The target was a bacterial ABC transporter.

Target sequence: MDEVVRLEHIYKEIEGRVILKDVNFSVYKGEIFSIIGGSGSGKTSITKLIVGLWKPTKGKVLVFRKNVPELSGLELDELRKNIGYVFQEGALFDSYRVWENVVFYYLEHGKHNKEELRKMALENLKLVNVDESVLDLYPSELFGGMRKRVAIARAIATRPQLIIYDEPTSGLDPITSRVIDKLILELRNKTGTTSLVVTHDMISAFTISDRVMVIKNGEIIAIGKPDEVIDYPHPYIQEFVGAIKSCLKHAKV

Starting minibinder sequence: MSEARRELRRALRESREFARKYGDEKFLSILESFMFFGSLINDEQKRRLTRILREKLEEREREYRR

Structure prediction before any mutation:
Amino acid sequence: MDEVVRLEHIYKEIEGRVILKDVNFSVYKGEIFSIIGGSGSGKTSITKLIVGLWKPTKGKVLVFRKNVPELSGLELDELRKNIGYVFQEGALFDSYRVWENVVFYYLEHGKHNKEELRKMALENLKLVNVDESVLDLYPSELFGGMRKRVAIARAIATRPQLIIYDEPTSGLDPITSRVIDKLILELRNKTGTTSLVVTHDMISAFTISDRVMVIKNGEIIAIGKPDEVIDYPHPYIQEFVGAIKSCLKHAKV
Amino acid sequence: MSEARRELRRALRESREFARKYGDEKFLSILESFMFFGSLINDEQKRRLTRILREKLEEREREYRR
Repeated sequence: MDEVVRLEHIYKEIEGRVILKDVNFSVYKGEIFSIIGGSGSGKTSITKLIVGLWKPTKGKVLVFRKNVPELSGLELDELRKNIGYVFQEGALFDSYRVWENVVFYYLEHGKHNKEELRKMALENLKLVNVDESVLDLYPSELFGGMRKRVAIARAIATRPQLIIYDEPTSGLDPITSRVIDKLILELRNKTGTTSLVVTHDMISAFTISDRVMVIKNGEIIAIGKPDEVIDYPHPYIQEFVGAIKSCLKHAKV
Repeated sequence: MSEARRELRRALRESREFARKYGDEKFLSILESFMFFGSLINDEQKRRLTRILREKLEEREREYRR
């Protein structure tokens, strides 16, 4: 199987406080892999390690078969060009139009003309079910789910090997959350992209994922298919999925 | 390291110190995006990003007014 991400014996400590403790897992090409856990679980620290914002105390963080902490600045920049990152807040630049946000990585003097860039932006917006009417709008003129879709369009504009979604349904109403869930599935089905989803939205994670990893206090509790994890005999898992289990079974299957 | 890169790093450090002081988790999340994008963009774009960041810091400072 083709590994896109592999964490090997990862420890992370900050001033003596243990954040991650012997974390081991892989994400495979073309899969939707979700990391779920509560505040302080370590799930966000994992994304920081993958994109090289943090270094592990011990172990290896392999992304595209390269150990990220060993990369030079130029090598890290090159690796990050193959990662699309959808931040929790969307992180659109309010001083740029929607089309400029979408093709932000290509905004360089003399490299592309405006018509080429706008066409590129529209192609990516169509992948996220957004039409040309928003091209010239600014992010402040967009509402909740639309900002998220534009952020996803920007993340895919470079045709990355890996897309990281940080809390993609956070702050959205249930209907819009399901629309974003469906979009993540459609993008994987259309493009074959590998998706890493970090979330506390249990319905989303168990609905869209090929595999789910539950993490608590820096330790992996379970990894597996949604059907395997939802019934995993561990008090933590039983506590937080118990109330929604019937809902998940009806919604997913 | 270019002057634009140094200025962006300084703005990021100042903003992180502010966000941690007030426990502003939303602002901390935004700062992570700026760190990620900052590594991928040219100096002209870094200067624009620094301006955007400073405007956001001023906005957050007004929200926490002293």

All structures and changes in binding described here came from computation, not measurement.

## Mutant 1: S29N

Applied to the starting binder, our first baseline, S29N was predicted to be neutral for binding. The serine, on helix 2, only grazed target E89, and asparagine brushed target K48 as well without engaging either firmly. The baseline kept its serine.

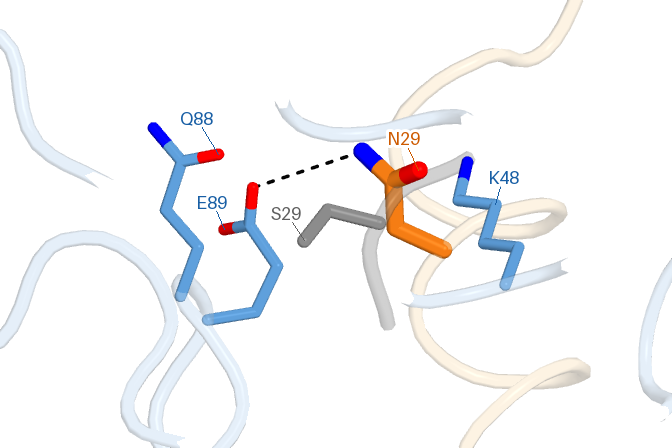
S29N beside target K48, Q88 and E89, with the old side chain gray, the new one orange and target residues blue. Only one of the repeated predictions is pictured each time, with dashes for its possible hydrogen bonds; some don't hold up in repeat predictions, and the text doesn't count them.

## Mutant 2: K26H

When evaluated, K26H was predicted to bind about as strongly as the baseline. Lysine and histidine both rested against target E89 from helix 2. Binder N42 gained a hydrogen bond to the backbone of target L107, to no evident advantage, and the replacement was dropped.

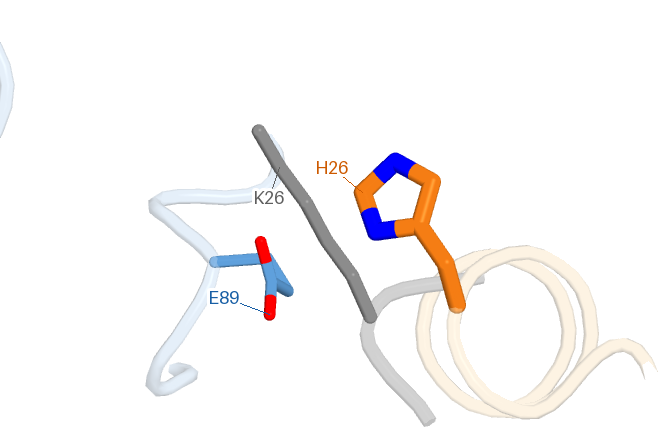
K26H next to target E89.

## Mutant 3: S33Y, M35I, K56R

With S33Y, M35I and K56R, computed affinity fell below the baseline. On helix 2, S33 had lain against target F87 and M35 against target L53, while K56 on helix 3 had formed a salt bridge with target D94. The mutant could not be placed reliably, so its contacts offered no explanation. It was set aside.

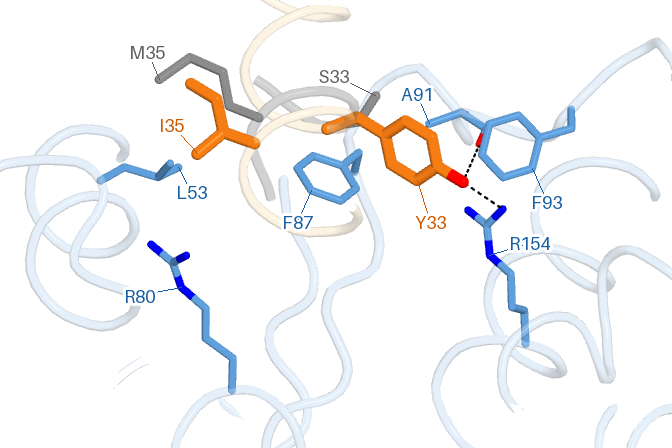
S33Y and M35I with target L53, R80, F87 and F93.

## Mutant 4: S33D, L40Y, E44M

For S33D, L40Y and E44M together, predicted binding stayed put. On helix 2, D33 added a hydrogen bond to the backbone of target E89, and Y40 left target Y105 for V51, I83 and Y85 while staying against R80. On helix 3, M44 largely let go of target H109. The binder shifted, losing its E32 salt bridge to target K48 and its M35 contact with target L53. Gains and losses may have cancelled, and the baseline stood.

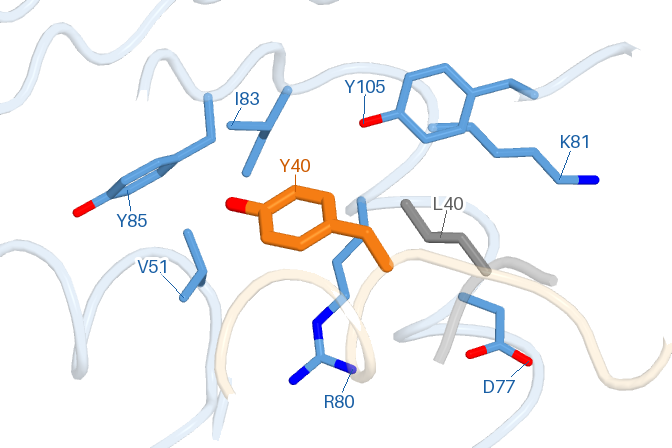
L40Y among target V51, R80, I83, Y85 and Y105.

## Mutant 5: M35E

Introducing M35E was predicted to improve binding. This helix 2 side chain leaned on target L53 both before and after, so the contacts did not explain the gain. A negative charge may simply have suited the neighborhood of target R80. The mutant became the baseline.

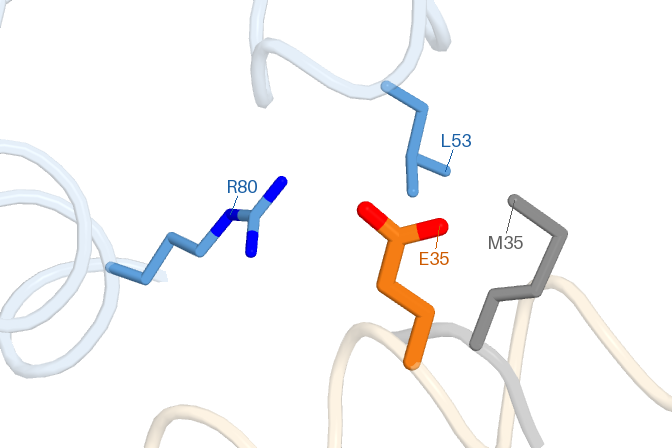
M35E near target L53 and R80.

## Mutant 6: F37E

Applied to this new baseline, F37E was predicted to benefit binding. The helix 2 phenylalanine had sat among target F87, A91, F93, Y105 and R154, and glutamate traded that packing for a salt bridge to R154. Despite its aromatic walls, the site apparently preferred a polar partner for its arginine. Binder R5 and S39 also gained hydrogen bonds, to the target's G73 backbone and D77 respectively. E37 was carried forward.

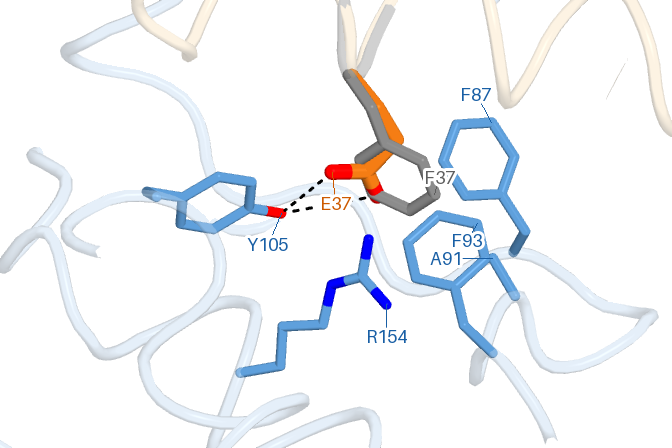
F37E among target F87, A91, F93, Y105 and R154.

## Mutant 7: E37Q, I41V

The mutant carrying E37Q and I41V was modelled to bind more strongly than the baseline. Glutamine gave up the salt bridge but hydrogen-bonded to target R154 and Y105 and lay against F93 and Y105. An amide, being both donor and acceptor, plausibly served this mixed site better. V41, in the loop after helix 2, kept isoleucine's contacts with target F104 and Y105. The replacements were not tested separately, and both entered the baseline.

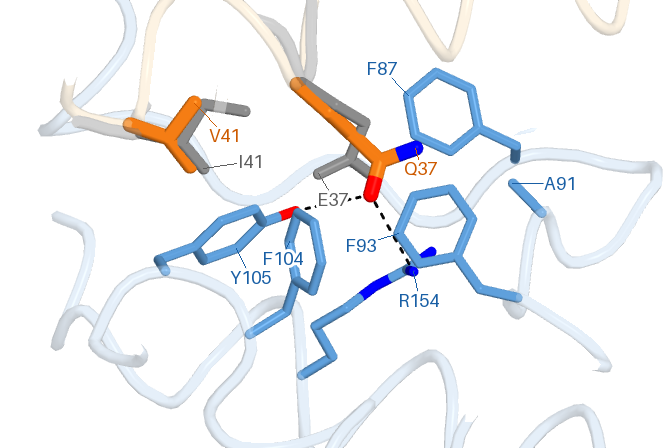
E37Q and I41V with target F93, F104, Y105 and R154.

## Mutant 8: R5H, L40H, L49F

Predicted affinity was greatly diminished with R5H, L40H and L49F. On helix 1, H5 lost arginine's hold on target D77 and the G73 backbone. H40 hydrogen-bonded to the backbone of target R80, and F49 on helix 3 met target F93 and F104 as leucine had. Binder Q37 lost its hydrogen bond to target Y105, and binder I52 its contact with target F93, so the new rings may have disturbed their neighbors. None was kept.

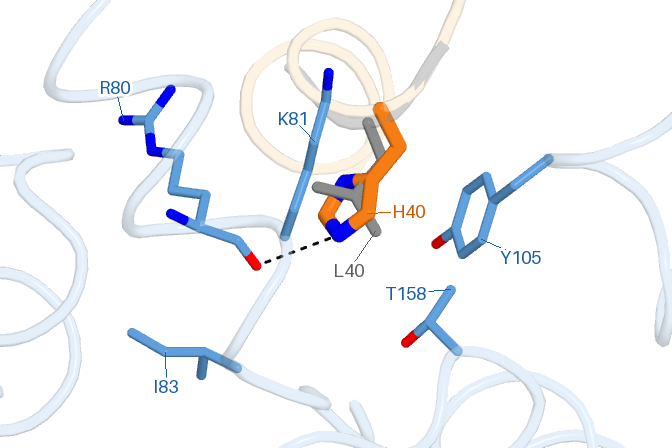
L40H beside target R80, K81 and Y105.

## Mutant 9: E32K

With E32K, modelled binding went down sharply. The helix 2 glutamate had paired with target K48, whereas lysine turned toward target F87 and D166. Its new salt bridge to D166 evidently did not compensate, and the disruption spread: binder E35 lost a salt bridge it had by then formed with target R80, binder F36 left target I83, and binder Q37 lost its hydrogen bond to target Y105. The baseline kept E32.

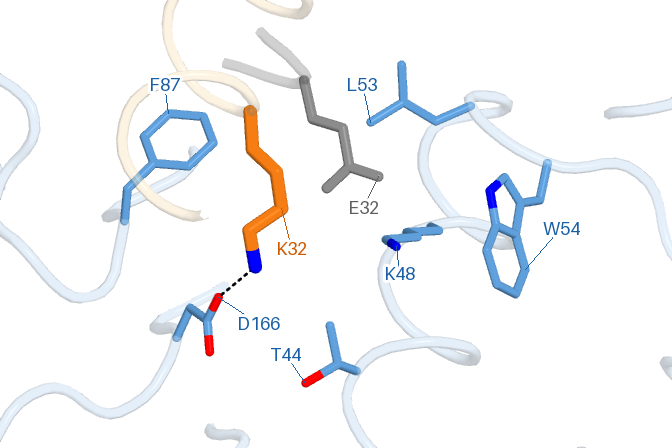
E32K with target K48, L53, F87 and D166.

## Mutant 10: L31A, N42G, R48V

Once L31A, N42G and R48V were introduced, binding was expected to improve. On helix 3, R48 had only skimmed target Y96 and L107, while valine settled against Y96 and F104, plausibly a better match for that aromatic surface. In the loop, G42 gave up asparagine's hydrogen bond to target E108, but the backbones of binder E44 and Q45 took up that partner. Position 31 on helix 2 made no lasting target contact either way. Credit could not be apportioned, and all three joined the baseline.

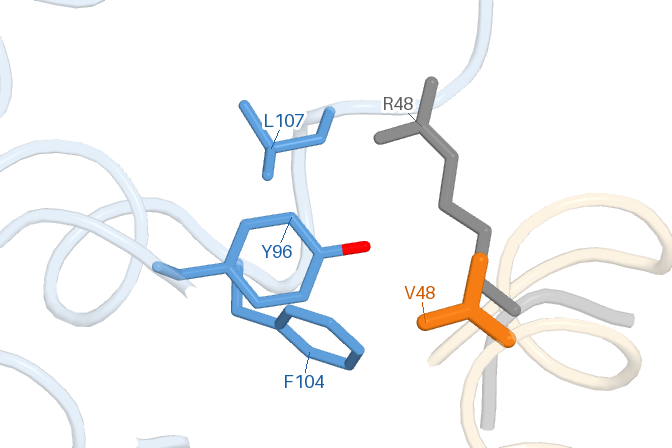
R48V beside target Y96, F104 and L107.

## Mutant 11: R5K

In this binder, R5K was predicted to be neutral. Lysine preserved the salt bridge to target D77 but not the hydrogen bond to the target's G73 backbone, suggesting that this bond contributed little. Arginine stayed.

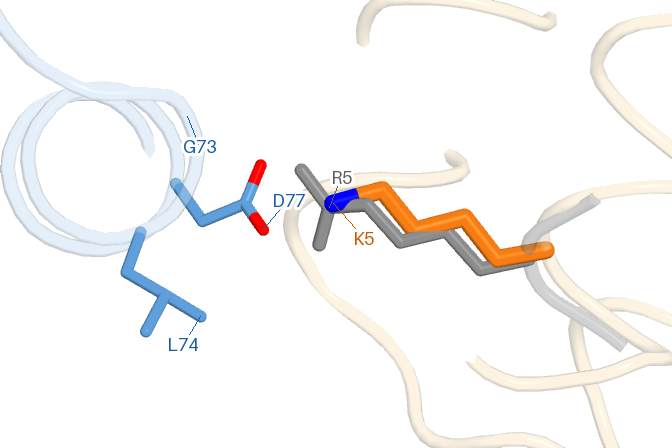
R5K near target G73, L74 and D77.

## Mutant 12: E32V, F36N, G42K

On evaluation, the mutant with E32V, F36N and G42K was predicted to bind far more weakly than the baseline. Binder E32 had engaged target K48, L53 and W54, and binder F36 had nestled among target V51, R80, I83, Y85 and F87; binder G42 had hardly reached target E108. No trustworthy bound arrangement emerged. Removing a salt bridge and a large hydrophobic anchor together was a likely cause, and the mutant was discarded.

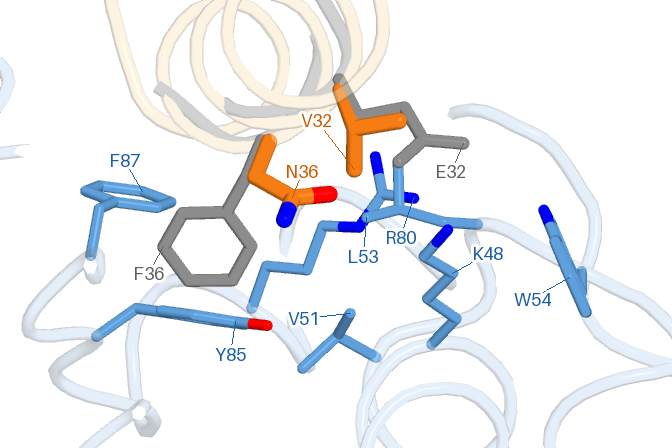
F36N and E32V laid onto the earlier design's pose, with target K48, V51, W54, Y85 and F87.

## Mutant 13: R5H, Q37R, I52L

Computed affinity was retained with R5H, Q37R and I52L. H5 again lost touch with the target, which argued against blaming it alone for mutant 8. R37 lay along target F87, F93 and Y105 and hydrogen-bonded to the target's G90 and A91 backbones, perhaps offsetting repulsion from nearby target R154. On helix 3, L52 met target F93 just as isoleucine had. The baseline was unchanged.

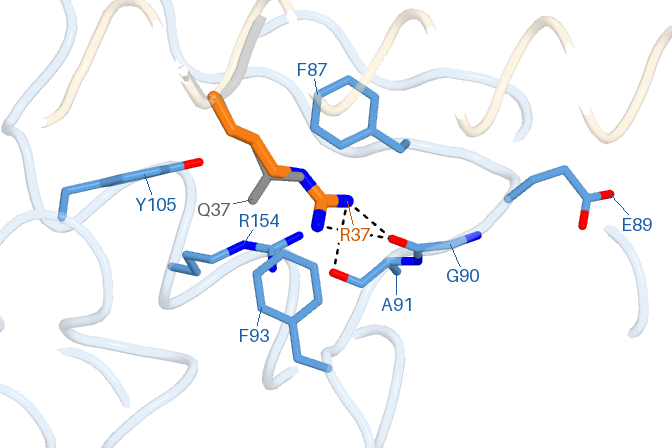
Q37R among target F87, G90, A91, F93, Y105 and R154.

## Mutant 14: E32D

For E32D, predicted binding held steady. The shorter acid lost the hydrogen bond to target W54 but still paired with target K48 and touched L53. Set beside E32K, this suggested that charge mattered more than reach here. Glutamate remained in the baseline.

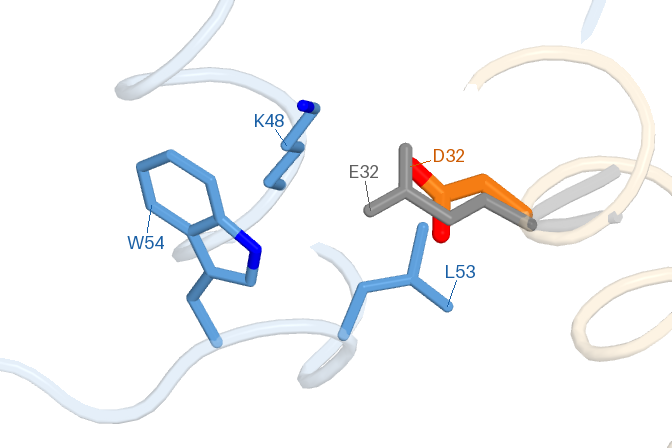
E32D beside target K48, L53 and W54.

## Mutant 15: G42S

With G42S introduced into the loop, binding was expected to stay about the same. Serine made fuller contact with target E108, while binder E44 and Q45 lost their backbone hydrogen bonds to it. The exchange seemed roughly even and was not adopted.

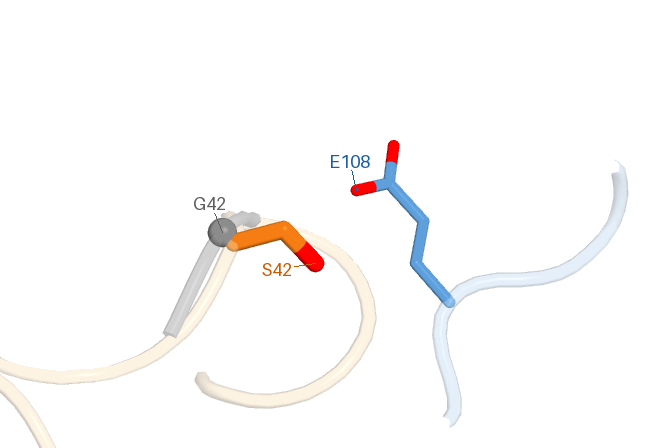
G42S next to target E108.

## Mutant 16: F36E, S39Y

Applied together on helix 2, F36E and S39Y were predicted to be severely detrimental. The first put a charge where a ring had lain against target V51, I83, Y85 and F87. The second put a bulky ring where serine had hydrogen-bonded to target D77 and R80. Either could have been responsible, and the complex was modelled too uncertainly to tell. Neither was kept.

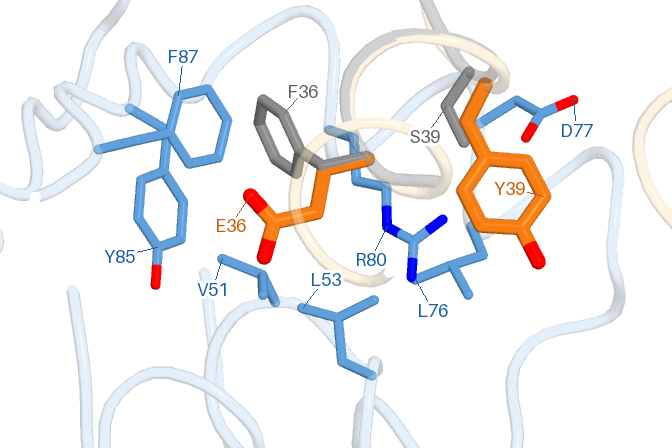
F36E and S39Y laid onto the earlier design's pose, with target V51, D77, R80, Y85 and F87.

## Mutant 17: L40Y, D43Y

The mutant with L40Y and D43Y was computed to bind more weakly than the baseline. Y40 kept leucine's neighbors, reached target T158 and hydrogen-bonded to the target's R80 and I83 backbones, but binder Q37 lost its bond to target Y105. Position 43 on helix 3 only grazed target E108 either way. That made Y40 the likelier cause, although it had been tolerated in the shifted pose of mutant 4. The baseline stood.

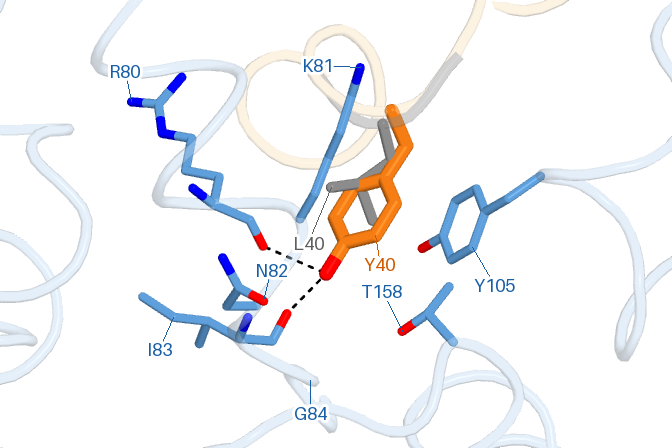
L40Y among target R80, K81, I83, Y105 and T158.

## Mutant 18: Y22H, G42S

Predicted affinity stayed at the baseline level with Y22H and G42S. Position 22 on helix 1 had no persistent target contact with either side chain. S42 again leaned on target E108 as the backbone hydrogen bonds from binder E44 and Q45 disappeared. Neither replacement was carried forward.

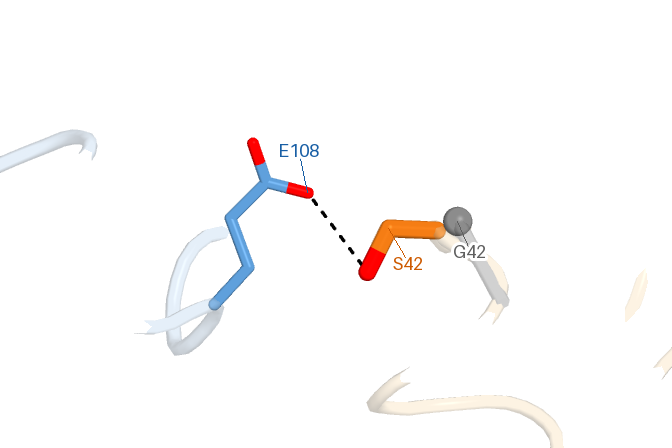
G42S beside target E108.

## What the predictions favored

The best design overall was mutant 10, which differed from the start by L31A, M35E, F37Q, I41V, N42G and R48V. It was predicted to bind far better than the starting binder, through a confidently modelled interface.

Final sequence: MSEARRELRRALRESREFARKYGDEKFLSIAESFEFQGSLVGDEQKRVLTRILREKLEEREREYRR

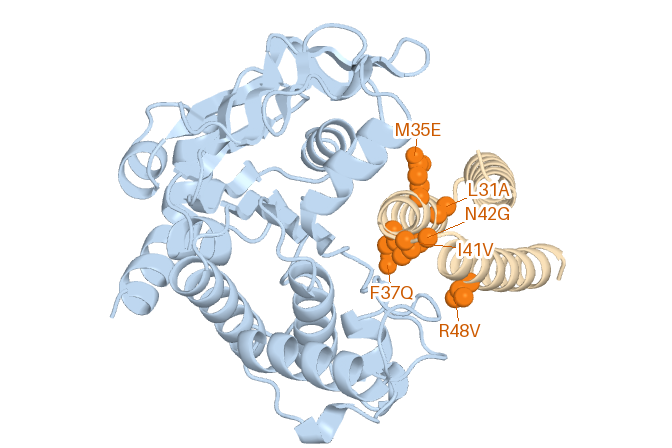
The whole final complex, with the target pale blue, the binder pale orange and side chains that differ from the start as orange spheres.

The predictions favored an interface centered on binder helix 2: an acid at 32 facing target K48, a glutamate at 35 near target L53 and R80, and a polar residue at 37, where glutamine linked target Y105 and R154. They also favored keeping binder F36 in its largely hydrophobic pocket, a small hydrogen-bonding S39 by target D77 and R80, and leucine at 40, although these were only ever changed in combinations.

Beyond that helix, aliphatic side chains at binder 41, 48, 49 and 52 covered the target's aromatic patch of F93, Y96, F104 and Y105. Binder positions 5, 26, 29 and 42 tolerated the single replacements tried there.

The clearest thing to avoid was a positive charge at binder 32. Mutants with a polar or charged residue at 36 also had much poorer predicted binding, and rings at 40 never came with a gain, even when they added hydrogen bonds to the target.